The target is a PPC domain-containing protein from Christensenella hongkongensis.

Target sequence: MKYRVFGETIALRLEKGDKIMECIKDICTRVTAVKAGTISGLGACRTATLGVYNLPGKEYIPHDYEGNLELASLTGNVSQMNGEVYLHIHAVFGDEKGNVYAGHLNEAEISATGEIFITVLDGVIDRKYSDEIGLNLMQF

Starting nanobody, numbered sequentially along the chain rather than by an antibody scheme: QVQLVESGGGLVQAGGSLRLSCAASGFTVSDPAMYWYRQAPGKEREWVAAIYVLEDDTEYADSVKGRFTISRDNAKNTVYLQMNSLKPEDTAVYYCYVIWGRFYWGQGTQVTVSA

A model of the two together, with the target as the first chain:
Amino acid sequence: MKYRVFGETIALRLEKGDKIMECIKDICTRVTAVKAGTISGLGACRTATLGVYNLPGKEYIPHDYEGNLELASLTGNVSQMNGEVYLHIHAVFGDEKGNVYAGHLNEAEISATGEIFITVLDGVIDRKYSDEIGLNLMQF
Amino acid sequence: QVQLVESGGGLVQAGGSLRLSCAASGFTVSDPAMYWYRQAPGKEREWVAAIYVLEDDTEYADSVKGRFTISRDNAKNTVYLQMNSLKPEDTAVYYCYVIWGRFYWGQGTQVTVSA
């Protein structure tokens, strides 16, 4: 991957074989230590793993996809939990037949290019586990 | 606590040279990318130069390419901007900038280039 900084915004170009979550985490940890920000992007992927949260069961139900996947929308944020970078990203994919797959992004592999922007917020956003919901909630 | 302190500005004649320094504390200058920006009177702040990590790459605004050089001295935890062949249009307040957890600006140092 390659990146450039434009004021408070980081522009990422992911390359074939790059893993989206791995690359974003790398930028937010080793390169910038960012712990509050917004994330958006698009691109093309060969594989993707998406989850949908099951509230009664307090778990994500994962689904794996493979093929010619258009990353139509990537939206999320970066925060921290217990001093560690925490990514929360959802994605929408389309395939050649016009099917749509959406959910919580666990990981995806770039097939051609990925174009991702991270806008750094001036602050820190913490997270705390909620026993009621079973999710790590932003703490204000 | 992250701090950036610029120094080395001043008055110089066109064609002259200056070296700006950005002394950093609260992080190691070799860990993140480091940046120089400038702001001329009545203008928006503009990017001037960057020194990146991972590929140890440097990048410059078109208006300063071939005249300015960004570098860092890890032992002194300091980033430099060597400015050569200065022009009156280089007159500005120069700022050091970093993203490290949050974004941080230095206080700035004035560079004035007389005709």

All structures here were computed, and the effect of each substitution was inferred from those predictions rather than measured.

## Candidate 1: I99L

The nanobody's I99, in CDR3, rested against a largely hydrophobic patch formed by the target's V5, I10, T32 and V120. For I99L, the model predicted essentially unaltered binding, so the starting sequence remained the working design.

Leucine kept all of these neighbors and also reached the target's V34. The two side chains are equal in size and similarly oily, and the patch apparently accepted either shape.

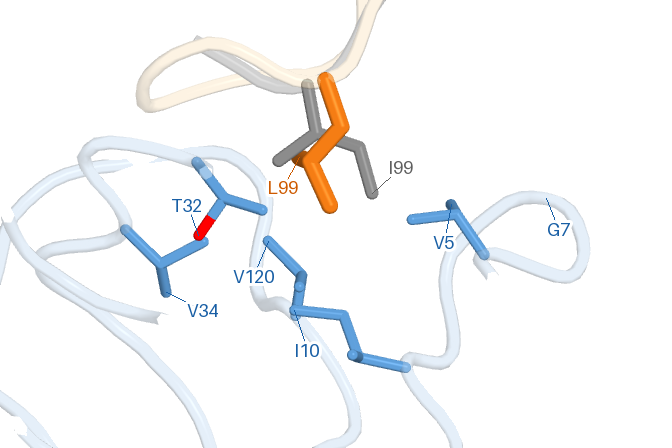
I99L among the target's V5, I10, T32, V34 and V120, with the old side chain in gray, the new one in orange and target residues in blue. Here and below, any dashes link polar atoms that lie close in one sampled model; the discussion ignores those that don't recur across predictions.

## Candidate 2: V53D

In CDR2, V53 leaned on the target's V31. The V53D change seemed to help predicted binding, and it was carried forward.

Aspartate traded that contact for a hydrogen bond and packing with the target's Y3, plus a salt bridge to its R30. Valine could offer nothing polar to the tyrosine or the arginine, which likely explains the gain.

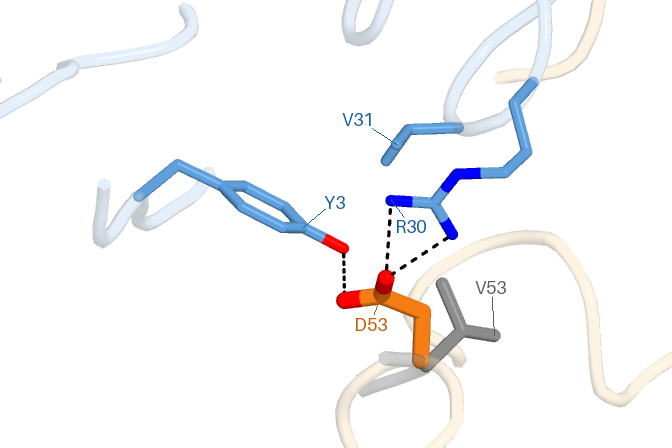
V53D with the target's Y3, R30 and V31.

## Candidate 3: Y35D

The next substitution, Y35D, replaced a CDR1 ring that lay against the target's V5. The computed outcome was an improvement, and D35 joined the working design.

Aspartate only grazed V5, but the nanobody's Y52 gained a hydrogen bond to that residue's backbone. A charged group is an unlikely partner for valine, so the benefit probably came from removing a bulky ring and letting the neighbors settle.

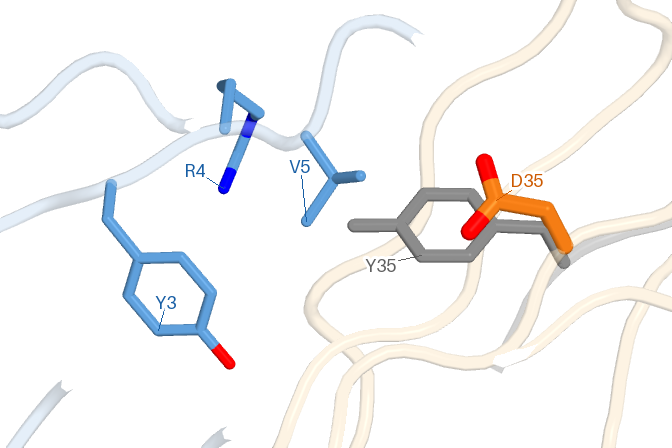
Y35D near the target's Y3, R4 and V5.

## Candidate 4: G101Y

G101 in CDR3 made backbone-to-backbone hydrogen bonds with the target's T32 and A33. G101Y amounted to a large downgrade in predicted binding and was dropped.

The model could no longer place the nanobody reliably, leaving no trustworthy contacts to inspect. One plausible reading is that a large ring did not fit where the two backbones came so close.

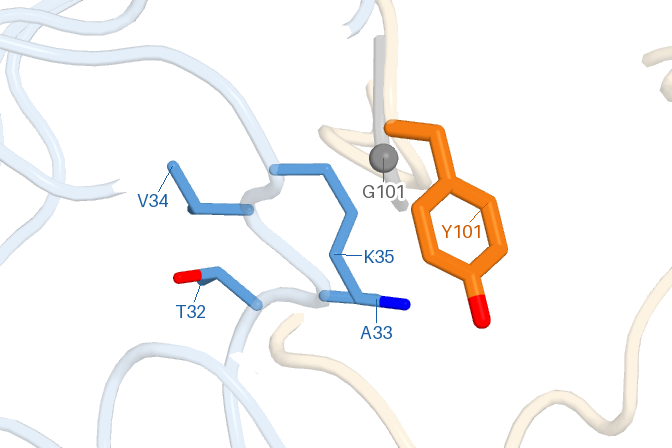
G101Y beside the target's T32, A33, V34 and K35.

## Candidate 5: R102D

Next along CDR3, R102 by now only brushed the target's D122, G123 and V124. With R102D, the model predicted severely impaired binding, and arginine stayed.

Again, the docking arrangement became uncertain. The substitution put a negative charge near the target's acidic D122, so repulsion is a reasonable suspect. Even a lightly engaged residue may need a charge compatible with its surroundings.

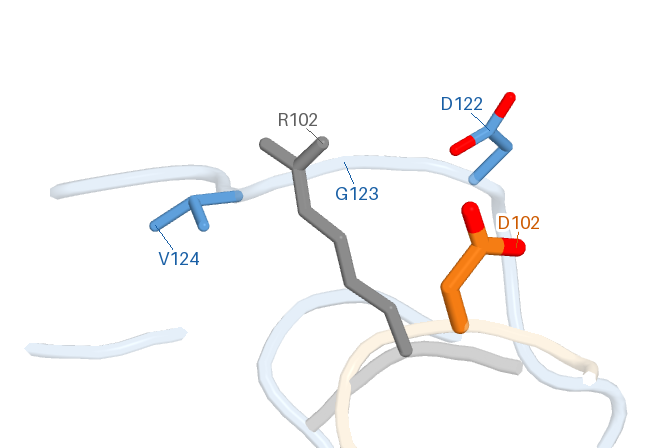
R102D near the target's D122, G123 and V124.

## Candidate 6: F103L

The CDR3 residue F103 sat against the target's E8, V120 and D122. Swapping it, as F103L, appeared to help modelled binding, and the working design took on the leucine.

L103 retained these partners and added a hydrogen bond from its backbone to D122. The smaller side chain may have let the loop sit more snugly while still covering the hydrophobic V120.

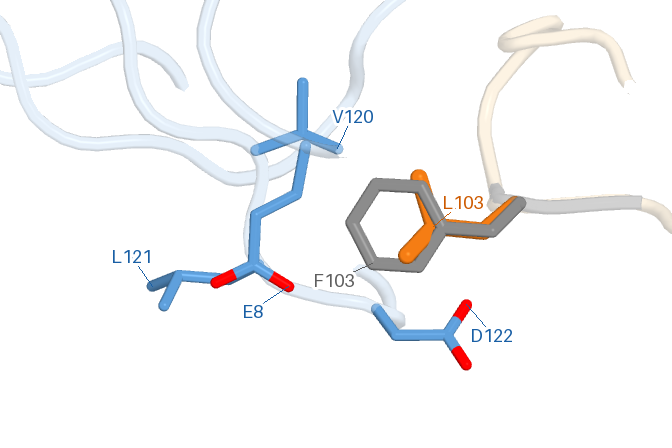
F103L with the target's E8, V120, L121 and D122.

## Candidate 7: D53L

D53L altered the CDR2 aspartate that hydrogen-bonded to the target's Y3 and paired with its R30. The predicted result was a steep decline, so D53 was kept.

Leucine merely lay against R30, with neither polar interaction, and the nanobody's L103 lost its backbone bond to the target's D122. Together with the earlier valine, this suggested that a purely hydrophobic side chain suited the site poorly.

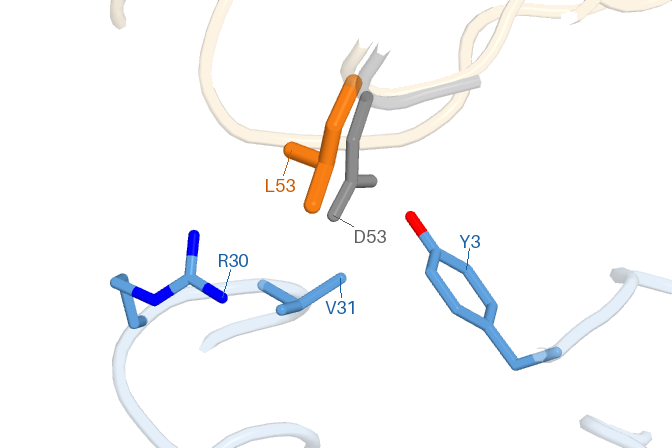
D53L with the target's Y3, R30 and V31.

## Candidate 8: P32L

P32 in CDR1 made only glancing contact with the target's V31. P32L counted as a major downgrade to computed binding and was set aside.

Leucine made fuller contact with V31, but the nanobody's D53 lost its hydrogen bond to the target's Y3. Proline restricts the backbone and may have held CDR1 in a useful shape, or the longer leucine may have crowded the neighboring loop.

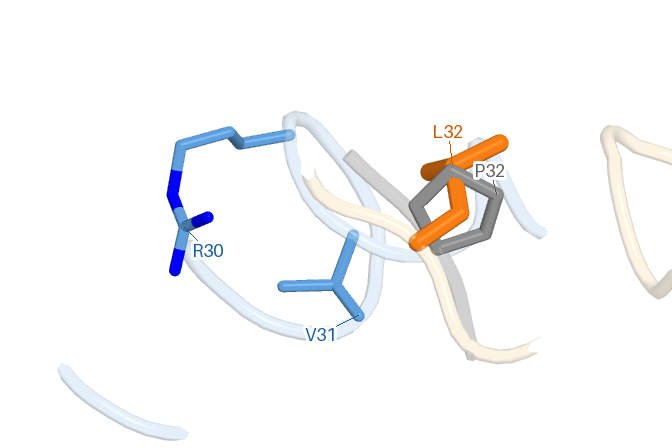
P32L beside the target's R30 and V31.

## Candidate 9: D35L

In the working design, the CDR1 residue D35 had no consistent contact with the target. The prediction for D35L was improved binding, and it was adopted.

Leucine restored contact with the target's V5, although the nanobody's L103 stopped resting against the target's D122. A medium-sized hydrophobic side chain probably offered the best of both earlier residues: a nonpolar partner for valine, without tyrosine's bulk.

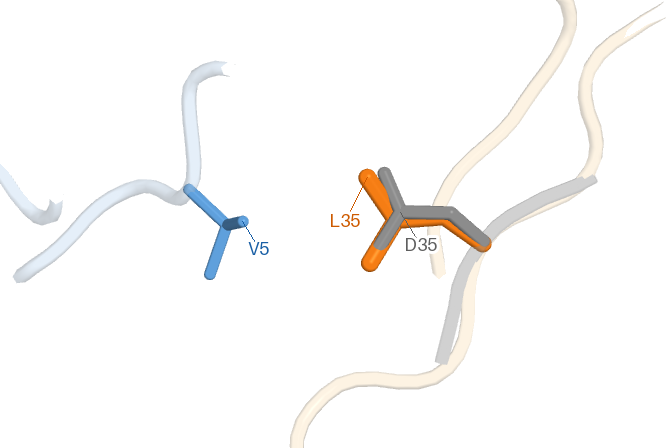
D35L next to the target's V5.

## Candidate 10: D57E

D57 in CDR2 formed a salt bridge with the target's R4. Lengthening it through D57E seemed to do little to predicted binding, and the working design stood.

Glutamate bridged to the target's K2 as well as R4. Salt bridges at a protein's surface compete with water and restrain flexible side chains, which may be why the extra one brought no clear reward.

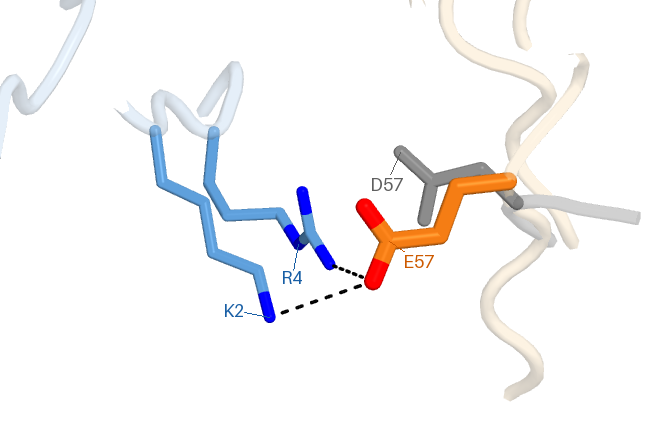
D57E with the target's K2 and R4.

## Candidate 11: W100R

W100R replaced a CDR3 tryptophan that spread across the target's R30, V31, T32 and A33. The modelled outcome was no real change, so W100 remained.

Arginine kept the contact with A33 and hydrogen-bonded to the backbone of R30 and V31. Those residues lie at the end of a helix, where free carbonyl groups often welcome a positive hydrogen-bond donor. The new bonds may have offset the loss of the broad ring.

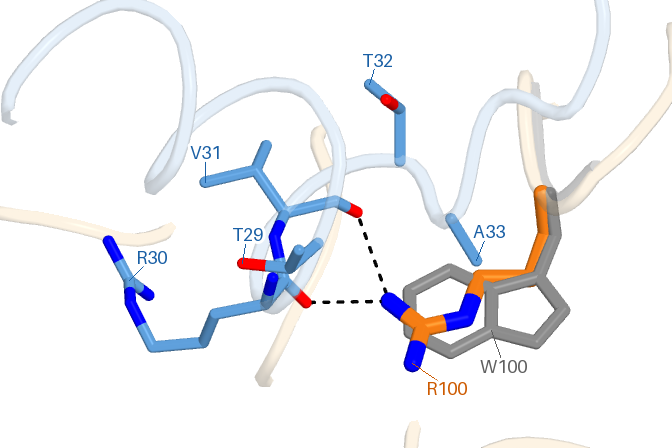
W100R along the target's T29, R30, V31, T32 and A33.

## Candidate 12: Y52P

Y52 in CDR2 lay along the target strand containing Y3, R4 and V5, and hydrogen-bonded to the V5 backbone. Y52P was a downgrade in predicted binding and was not kept.

Proline made only faint contact with Y3. The nanobody's D57 also lost its salt bridge to the target's R4, and its E59 no longer lay against that arginine. New contacts elsewhere evidently did not compensate, suggesting that the tyrosine both covered the strand and supported the interactions around R4.

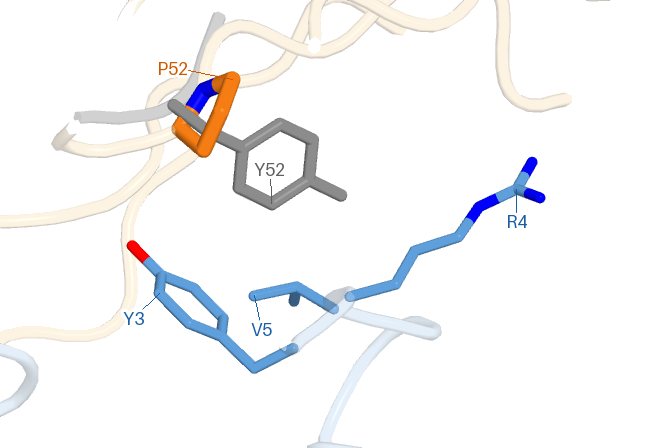
Y52P against the target's Y3, R4 and V5.

## Candidate 13: Y52Q

Y52Q put a flexible, polar side chain in place of the same tyrosine on the target's Y3, R4 and V5. The model predicted impaired binding, and Y52 stayed.

Glutamine touched Y3 and hydrogen-bonded to both its side chain and its backbone, but gave up R4 and V5. The bridge between the nanobody's D57 and the target's R4 disappeared again. Since two very different replacements shared these losses, tyrosine's flat ring and reach were probably what mattered.

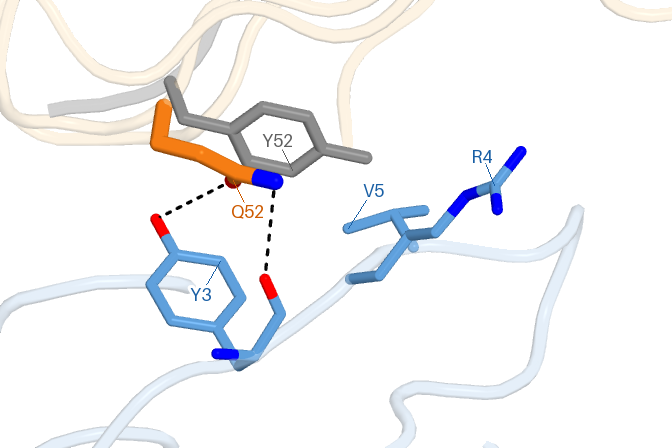
Y52Q against the target's Y3, R4 and V5.

## Candidate 14: I99Y

At this stage, I99 in CDR3 nestled against the target's I10, T32 and V120. The I99Y change appeared to hurt computed binding badly and was discarded.

Tyrosine touched T32, V34 and V120 but lost I10, while the nanobody's L103 came away from the target's V120. The patch that had accepted leucine probably lacked room for a long ring with a polar tip.

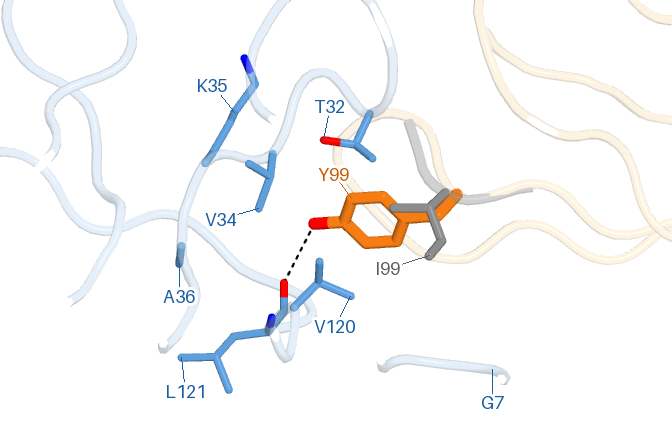
I99Y among the target's T32, V34, K35 and V120.

## Candidate 15: D53S

D53S removed the charge from the CDR2 residue that engaged the target's Y3 and R30. Predicted binding came out about the same, and the working design kept D53.

Serine preserved the hydrogen bond to Y3 without the salt bridge to R30, and the nanobody's A33 picked up its own contacts with the target's Y3. Aspartate and serine both made the bond that valine and leucine could not, so a small hydrogen-bonding group seemed more important here than negative charge.

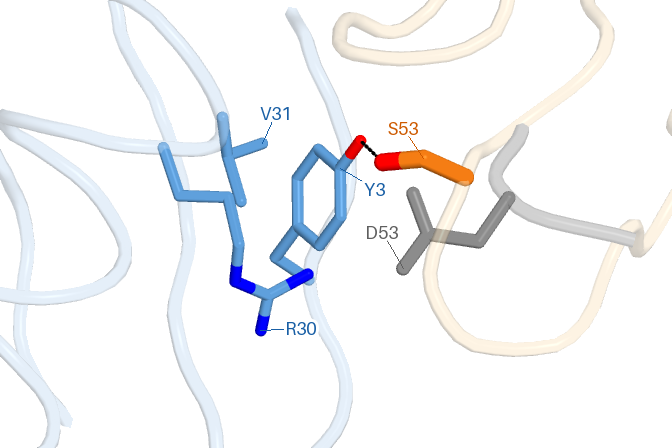
D53S with the target's Y3, R30 and V31.

## Candidate 16: L35Y

L35 in CDR1 rested on the target's V5, and L35Y put the original residue back. This was a large downgrade to modelled binding, so leucine was retained.

Tyrosine still touched V5, while the nanobody's Y52 lost its packing there. That loss also accompanied the neutral D57E and W100R, so the contacts alone do not explain the drop. Excess bulk remains the likeliest reason, since both smaller residues tried here fared better than tyrosine.

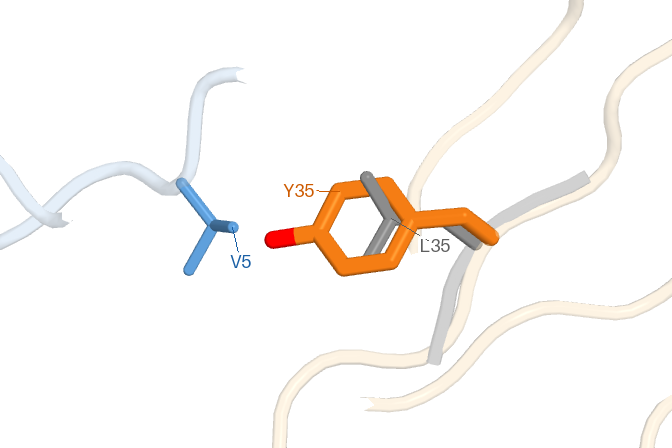
L35Y next to the target's V5.

## Candidate 17: G101D

G101D added a short acidic side chain to the CDR3 glycine whose backbone bonded to the target's T32 and A33. The model predicted largely unaltered binding, and the working design was unchanged.

Aspartate lay against A33, and the backbone pairing shifted to the nanobody's W100, which now bonded to the target's A33 and V34. Glycine was therefore not essential: the loop could apparently rearrange around a small side chain, though not around tyrosine.

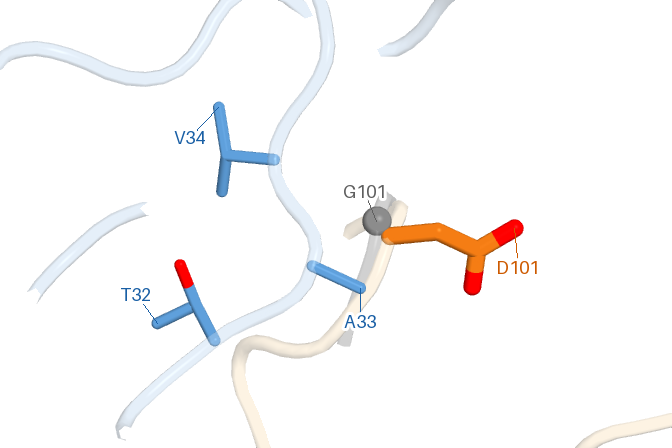
G101D beside the target's T32, A33 and V34.

## The resulting design

The best design overall was candidate 9, carrying Y35L, V53D and F103L relative to the start. Its predicted binding was far better than the starting nanobody's, and its interface was modelled with confidence.

Final sequence: QVQLVESGGGLVQAGGSLRLSCAASGFTVSDPAMLWYRQAPGKEREWVAAIYDLEDDTEYADSVKGRFTISRDNAKNTVYLQMNSLKPEDTAVYYCYVIWGRLYWGQGTQVTVSA

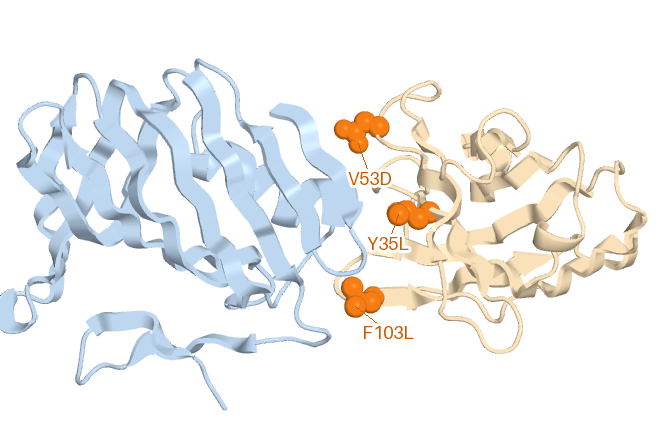
The whole final complex, with the target in pale blue, the nanobody in pale orange and the side chains that differ from the start as orange spheres.

## What this target wants

Against the target's V5, I10 and V120, the predictions favored medium-sized aliphatic side chains: leucine at nanobody positions 35 and 103, and isoleucine or leucine at 99. Aromatic rings fared worse at all three.

Along the target's Y3, R4 and V5, by contrast, they favored the ring of the nanobody's Y52, with a small polar residue at 53, aspartate or serine, to hydrogen-bond to Y3. The nanobody's acidic D57 and E59 paired with the target's R4, and its Y97 bonded to the backbone of the target's G7, although E59 and Y97 were never varied.

Near the target's T32 and A33, the models favored keeping a backbone pairing with CDR3. Glycine or aspartate served at nanobody position 101, and tryptophan or arginine at 100.

The predictions argued against a bulky ring at 101, a hydrophobic residue at 53, leucine in place of P32, and aspartate in place of R102 near the target's D122. Overall, they favored side chains of the right size and polarity over simply adding contacts.